# Design review: a nanobody against an Alicyclobacillaceae DUF3906 protein

The starting design was a 122-residue nanobody directed at a DUF3906 family protein from Alicyclobacillaceae. All structures and binding outcomes here were predicted, not measured.

Target sequence: MFLYRLEASGQGFPPLSVIVLAESDEQAFLHAQAQIERDFLGSIAIQEFVLVQKKPVVAGQAYTVEKRLDQEEG

Starting nanobody: QVQLQESGGGSVQPGGSLTLSCAASGYTSSIYIMGWFRQAPGKENEGVAAIGIDTGSTTYADSVKGRFTISRDNAKDTVYLRMNSLKPEDTAIYYCASLTRKGSPTSFRNYWGQGTQVTVSS

Backbone model:
């Protein structure tokens, strides 16, 4: 079991960090892609993923994820 | 550049079987993962199954475990989804997708096919 952080970009949704628990890269892909599709209304097109972090799940593990800043460049 | 073409969709009765195919073409040596997703009208998109192209490692949604099998034929750059014991709830458009390496070990391009309809009529 791993804690994944992915970054996803495409059309119809803002750039995202996606946090997912998965047993493998295959499972992480399946879960992350489906979750983005569920969270955004309308037609979306996921175009890229970046695997940013992958850590074994142990007590005390955490990620910091920067809050999305709509309409800002920084 | 990768193009994906699904085939094998159709209509079957409950309890029936179908095998979907997804043929990849173009720069297929960079494909890392291929998977199947489905969407029924008025329902959310669902990840169904995925396979690691180099490793053969597979994963399945709980809703299809024991009924569906994903497999690969790397010589033909083709992935299959064998669907057995089909239920009306499996009715959906099934999409093939790939995660393809984009010049670095952690960056991937996501490609999608056009979808193939599977209908399980009650």
């Amino acid at each position: 079991m791993f804690l994944y952080r992915l970054e996803a970009s495409g059309q119809g949704f803002p750039p995202l960090s996606v946090i997912v628990l998965a047993e493998s890269d295959e499972q992480a892909f399946l879960h992350a892609q489906a979750q983005i599709e569920r969270d955004f209304l309308g037609s979306i097109a996921i175009q890229e993923f970046v695997l940013v972090q992958k850590k074994p799940v142990v007590a005390g593990q955490a990620y910091t994820v920067e809050k999305r800043l709509d309409q800002e460049e920084g | 550049q990768v193009q994906l073409q699904e085939s094998g969709g159709g209509s079957v009765q409950p309890g029936g079987s179908l095998t979907l195919s997804c043929a990849a073409s173009g720069y297929t040596s960079s494909i890392y993962i291929m998977g199947w997703f489905r969407q029924a009208p008025g329902k959310e998109n669902e990840g169904v199954a995925a396979i690691g192209i180099d490793t053969g490692s597979t994963t399945y949604a709980d809703s299809v475990k024991g009924r569906f099998t994903i497999s690969r034929d790397n010589a033909k750059d083709t992935v299959y989804l064998r669907m057995n014991s089909l239920k009306p709830e499996d009715t959906a458009i099934y999409y093939c997708a790939s995660l393809t390496r984009k010049g670095s070990p952690t960056s991937f391009r996501n490609y999608w096919g056009q979808g193939t309809q599977v209908t399980v009529s009650s």

Numbering runs sequentially along each chain, not by an antibody scheme. The nanobody's CDR3 lay along a target strand, with T106, F108 and N110 pairing backbone to backbone with target L51, F49 and Q47. Binder K102 and R109 formed salt bridges with target E48, while binder L99 rested against target F29 and F49. On the target's helical surface, CDR1 and CDR2 gathered around D25 and E26, and the binder's framework F37 covered F29, L30 and Q33.

## G52Y/R109Q/N110L

G52Y/R109Q/N110L was strongly disfavored by the calculation relative to the start. Binder G52 had hydrogen-bonded through its backbone to target E26, R109 had paired with target E48, and N110 had hydrogen-bonded to target Q33. The mutant could not be placed reliably. Tyrosine may have crowded E26, but no single mutation can be blamed.

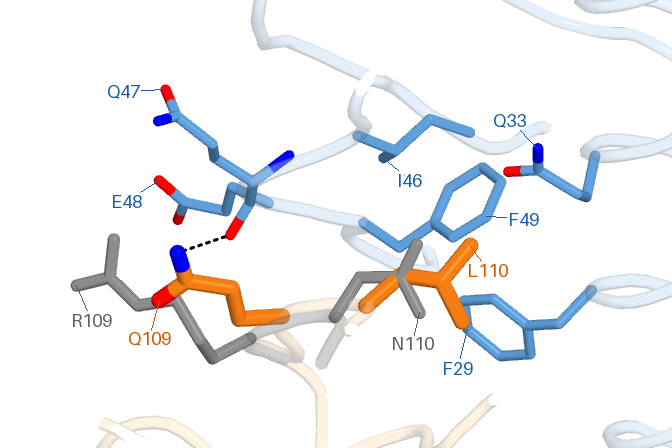
N110L and R109Q near target Q33, Q47 and E48, with old side chains gray, new ones orange and target residues blue. Dashes in these pictures mark polar contacts in a single prediction; some don't hold up in repeat predictions, and the text doesn't count them.

## D54E/N110T

D54E/N110T was predicted to be harmless, and the start remained the running best. Neither acid at binder position 54 made steady contact. T110 kept the backbone bond to target Q47 but lost asparagine's packing and its bond to target Q33, suggesting that those contacts were worth little.

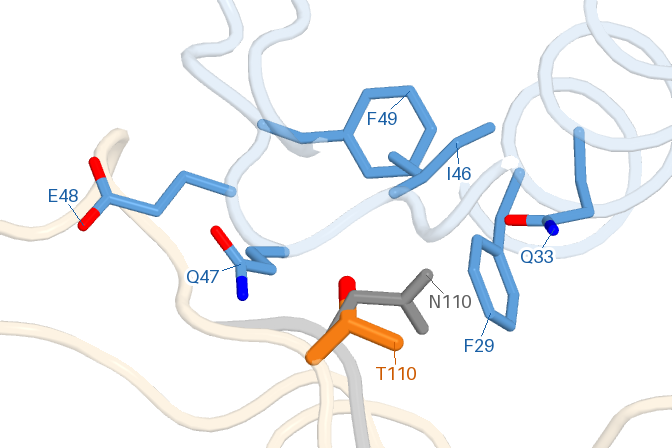
N110T beside target F29, Q33, I46 and Q47.

## L99G/N110L

Predicted binding was weaker with L99G/N110L, and the mutant's pose was uncertain. Glycine removed the binder side chain that had lain against target F29 and F49, plausibly leaving a hydrophobic gap. Leucine at 110 may also have contributed.

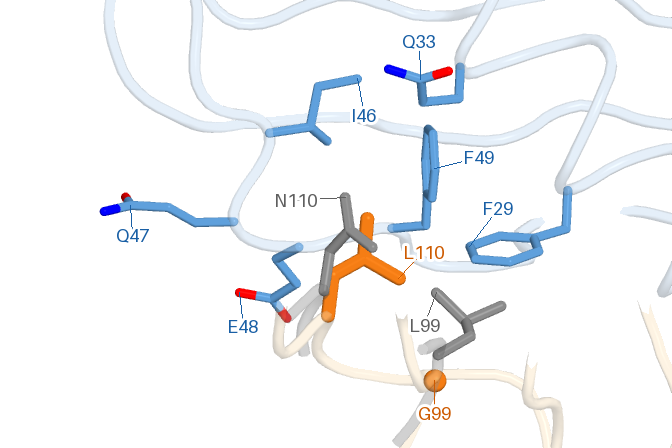
L99G and N110L near target F29, I46 and F49.

## T59H/S107L/N110W

T59H/S107L/N110W was expected to hurt badly. Binder T59 had sat against target E26 and Q27, while S107 had only grazed target F49 and V50. Tryptophan may be too large for the space that N110 occupied between helix and strand, but no dependable pose emerged to show this.

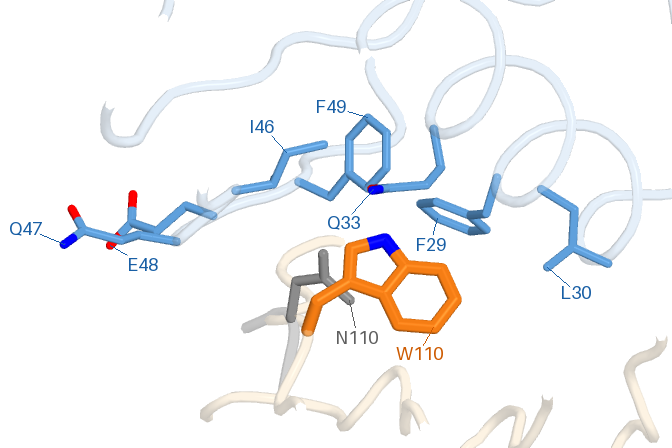
N110W among target F29, Q33, I46 and F49.

## A50V/K102N

The calculation disfavored A50V/K102N. Binder A50 had fitted against target E26 and L30, where valine would need more room, and asparagine could not preserve K102's salt bridge to target E48. Either could explain the result, as the mutant's placement was unresolved.

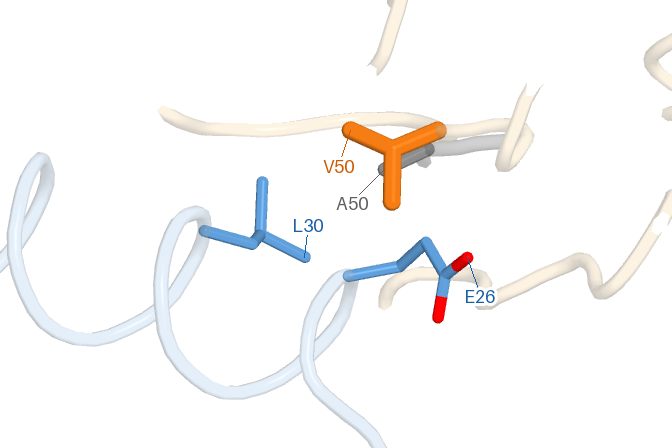
A50V beside target E26 and L30.

## S57F

S57F left predicted binding essentially unchanged and was not kept. Like serine, phenylalanine only brushed target E26, so the added bulk apparently found nothing useful. Elsewhere, binder N110 lost its packing against target F49.

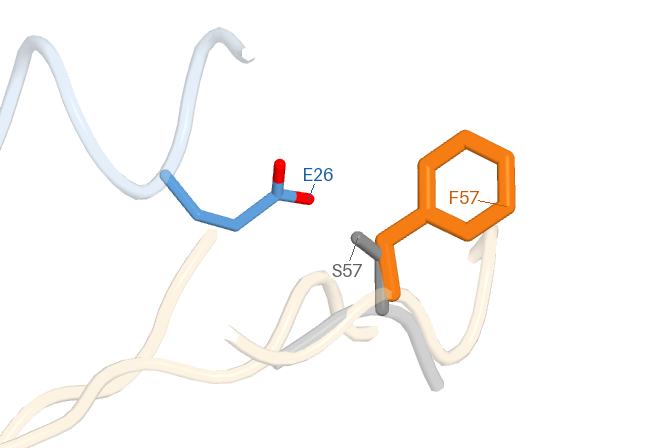
S57F near target E26.

## T55H/S57R

T55H/S57R was predicted to improve binding and became the running best. Both original residues had made only glancing contact with target E26. H55 had no steady contact, whereas R57 lay against target S24 and E26 and formed a salt bridge with the latter. Since phenylalanine had achieved nothing here, complementary charge is the likely explanation, although arginine was not tested alone.

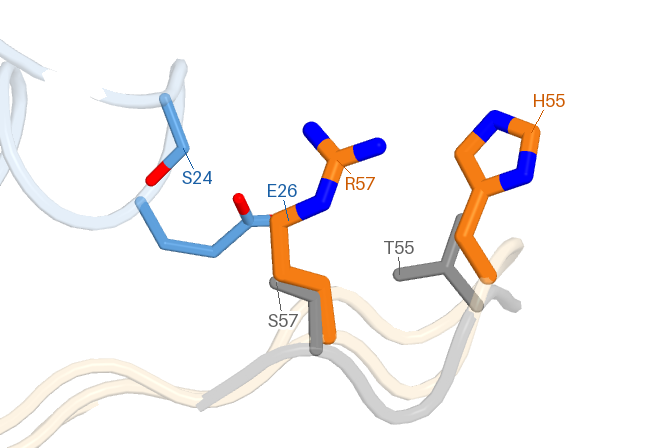
T55H and S57R near target S24 and E26.

## Y32S/T106S/F108L

Y32S/T106S/F108L gave much weaker predicted binding than the new running best, with no trustworthy pose. Serine removed the binder tyrosine that had packed against and hydrogen-bonded to target D25. The other mutations altered residues paired with target L51 and F49. Such backbone bonds can survive substitution, so the cause remained unclear.

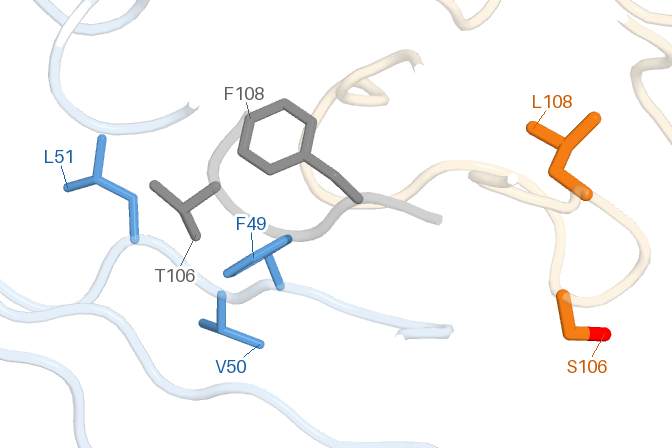
T106S and F108L, laid onto the earlier design's pose, beside target F49, V50 and L51.

## N110V

N110V was favored by the calculation and was carried forward. Valine retained the backbone bond to target Q47 and packing against I46 and Q47, while exchanging contacts with Q33 and F49 for one with F29. Binder A97 also gained contact with target F29, and binder F108 with target F49 and L51, although the salt bridge from binder E44 to target R38 was lost. A compact, nonpolar side chain that favors strands seems to suit this hydrophobic patch.

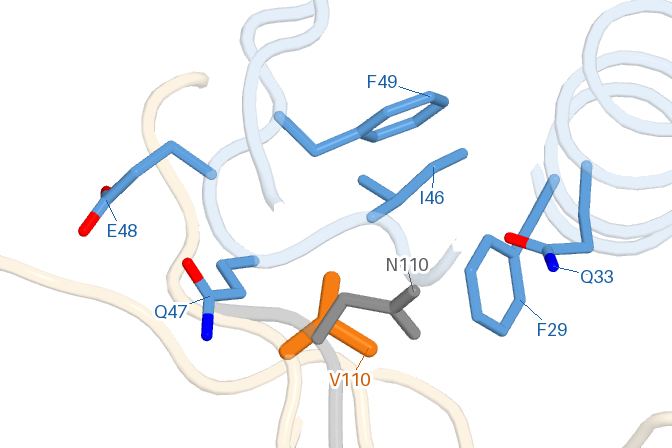
N110V among target F29, Q33, I46 and Q47.

## D54G/R57S/V110T

D54G/R57S/V110T was predicted to impair binding severely. Binder position 54 still made no steady contact, but S57 lost the salt bridge to target E26, and T110 lost packing against target F29 and I46. The packing recently gained by binder A97 and F108 also vanished. Both earlier gains appear to have been undone together.

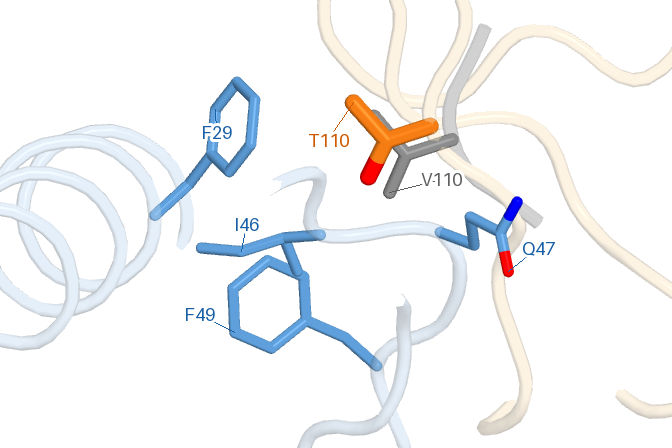
V110T near target F29, I46, Q47 and F49.

## G52S/T106S

The calculation was indifferent to G52S/T106S, so the running best stood. Binder S52 touched and hydrogen-bonded to target E26, replacing glycine's backbone bond. S106 kept both the backbone pairing and the packing with target L51, suggesting that threonine's methyl group was dispensable.

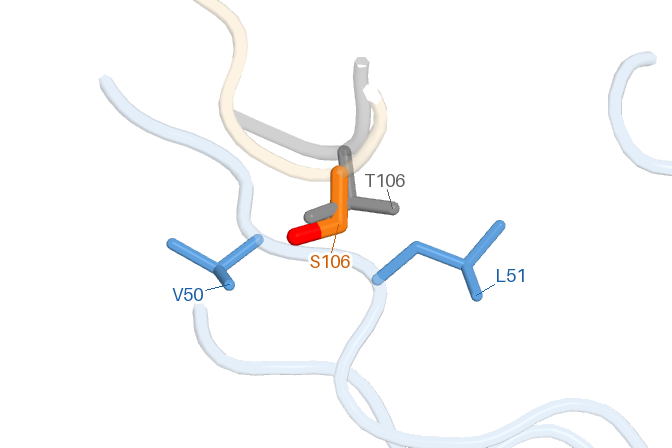
T106S beside target V50 and L51.

## Y32F/R57S

Y32F/R57S was predicted to be very harmful, and the mutant found no convincing placement. Phenylalanine lacks the hydroxyl that presumably bonded to target D25, and serine cannot form a salt bridge with target E26. Losing polar partners for these neighboring acids probably mattered, though their shares cannot be separated.

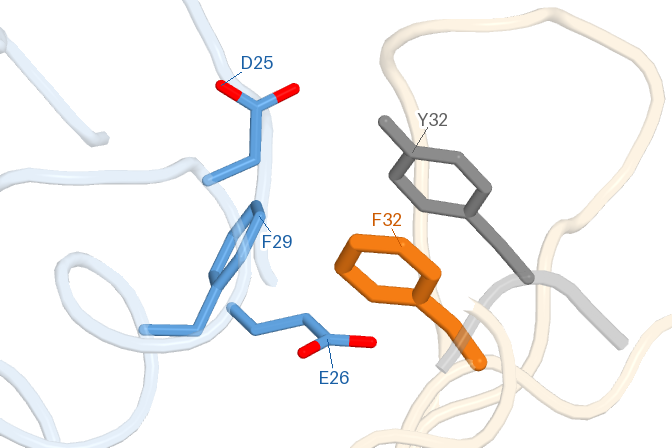
Y32F near target D25, E26 and F29.

## S98L/S107E/R109Q

Predicted binding was stronger with S98L/S107E/R109Q, which became the running best. Binder position 98 had no steady contact before or after. E107 settled against target V50, which serine had only skimmed, and Q109 traded the salt bridge with target E48 for a hydrogen bond to the backbone of target Q47. Binder W112 gained contact with target F29, while R57 lost packing against target E26 but kept its salt bridge. A better fit along the strand is plausible, but no mutation was isolated.

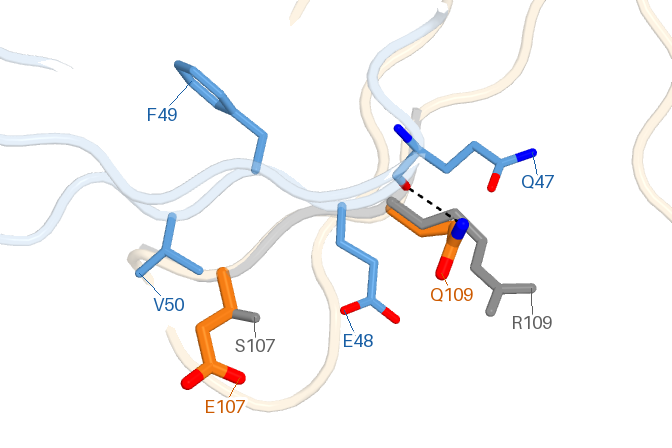
S107E and R109Q along target Q47, E48, F49 and V50.

## A50D/G52S

The calculation heavily disfavored A50D/G52S and left its pose in doubt. G52S had been tolerated earlier beside target E26, which casts suspicion on A50D. Aspartate would put a negative charge where alanine had met hydrophobic target L30, close to the acidic E26.

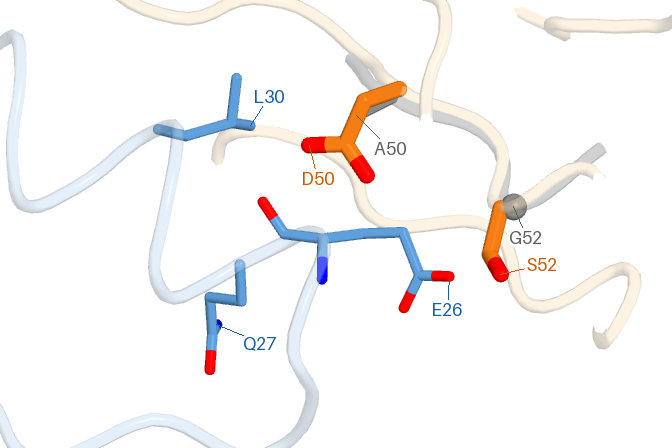
A50D and G52S, laid onto the earlier design's pose, near target E26, Q27 and L30.

## H55T/Q109R/V110T

H55T/Q109R/V110T was expected to hurt greatly. Binder position 55 stayed marginal, R109 swapped the bond to target Q47 for the E48 salt bridge, and T110 lost contact with target I46. Binder L99 also lost packing against target F49, and W112 against target F29 and A45. New contacts on the helix from binder I33, R57 and T59 evidently did not compensate.

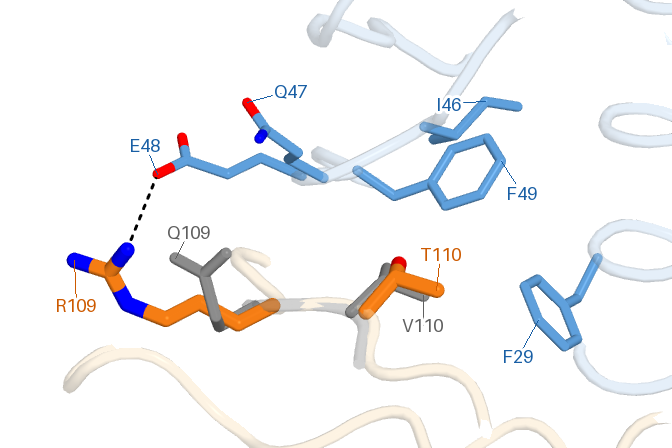
Q109R and V110T near target F29, I46, Q47 and E48.

## V110T

V110T alone made predicted binding far weaker. Threonine kept valine's contacts with target F29, I46 and Q47, so the local contacts do not explain the drop. Elsewhere, binder F108 lost packing against target L51 and W112 against target F29, while R57 regained it against target E26. Threonine resembles valine in shape, so the likely cost is a hydroxyl in nonpolar surroundings. That would also fit its earlier tie with polar asparagine.

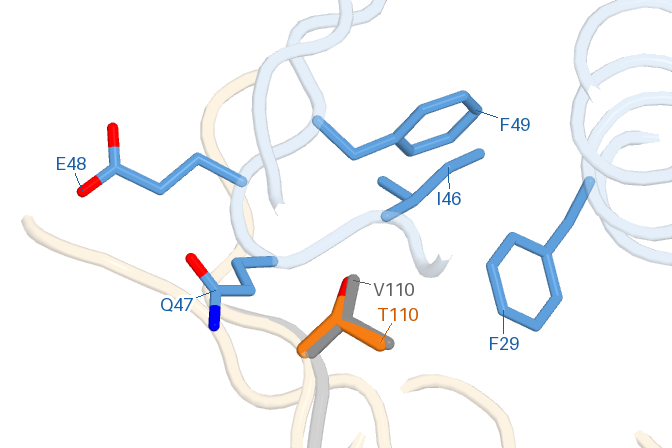
V110T among target F29, I46, Q47 and F49.

## The final design: T55H/S57R/S98L/S107E/R109Q/N110V

The best design overall combined T55H/S57R, N110V and S98L/S107E/R109Q. Its predicted binding was far stronger than the start's, with moderate confidence in the modelled interface.

Final nanobody: QVQLQESGGGSVQPGGSLTLSCAASGYTSSIYIMGWFRQAPGKENEGVAAIGIDHGRTTYADSVKGRFTISRDNAKDTVYLRMNSLKPEDTAIYYCALLTRKGSPTEFQVYWGQGTQVTVSS

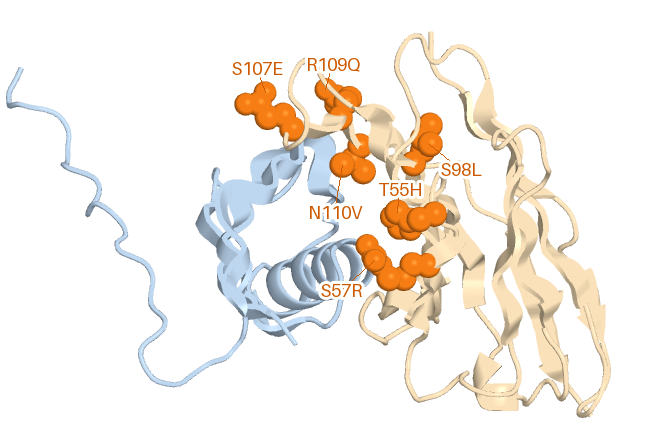
The final complex, with the target pale blue, the binder pale orange and side chains that differ from the start as orange spheres.

## What this target wants from a binder

The predictions favor a CDR3 that pairs with the target strand through binder positions 106, 108 and 110, while binder F37, A97, L99, V110 and W112 surround target F29. The clearest preference is for compact, nonpolar valine at 110 over asparagine or threonine. Leucine and tryptophan there appeared only in disfavored combinations. Binder E107 and Q109 were favored together with L98, so a salt bridge from position 109 seems unnecessary while K102 pairs with target E48.

At the acidic start of the target helix, the predictions favor polar partners: binder R57 for target E26 and, less certainly, binder Y32 for target D25. Serine was tolerated at binder positions 52 and 106.

Beyond a polar residue at 110, the changes to avoid are extra bulk or negative charge at binder position 50, a large ring at 52, and removal of the side chain at 99. Those cautions rest on combined mutations and are correspondingly less certain.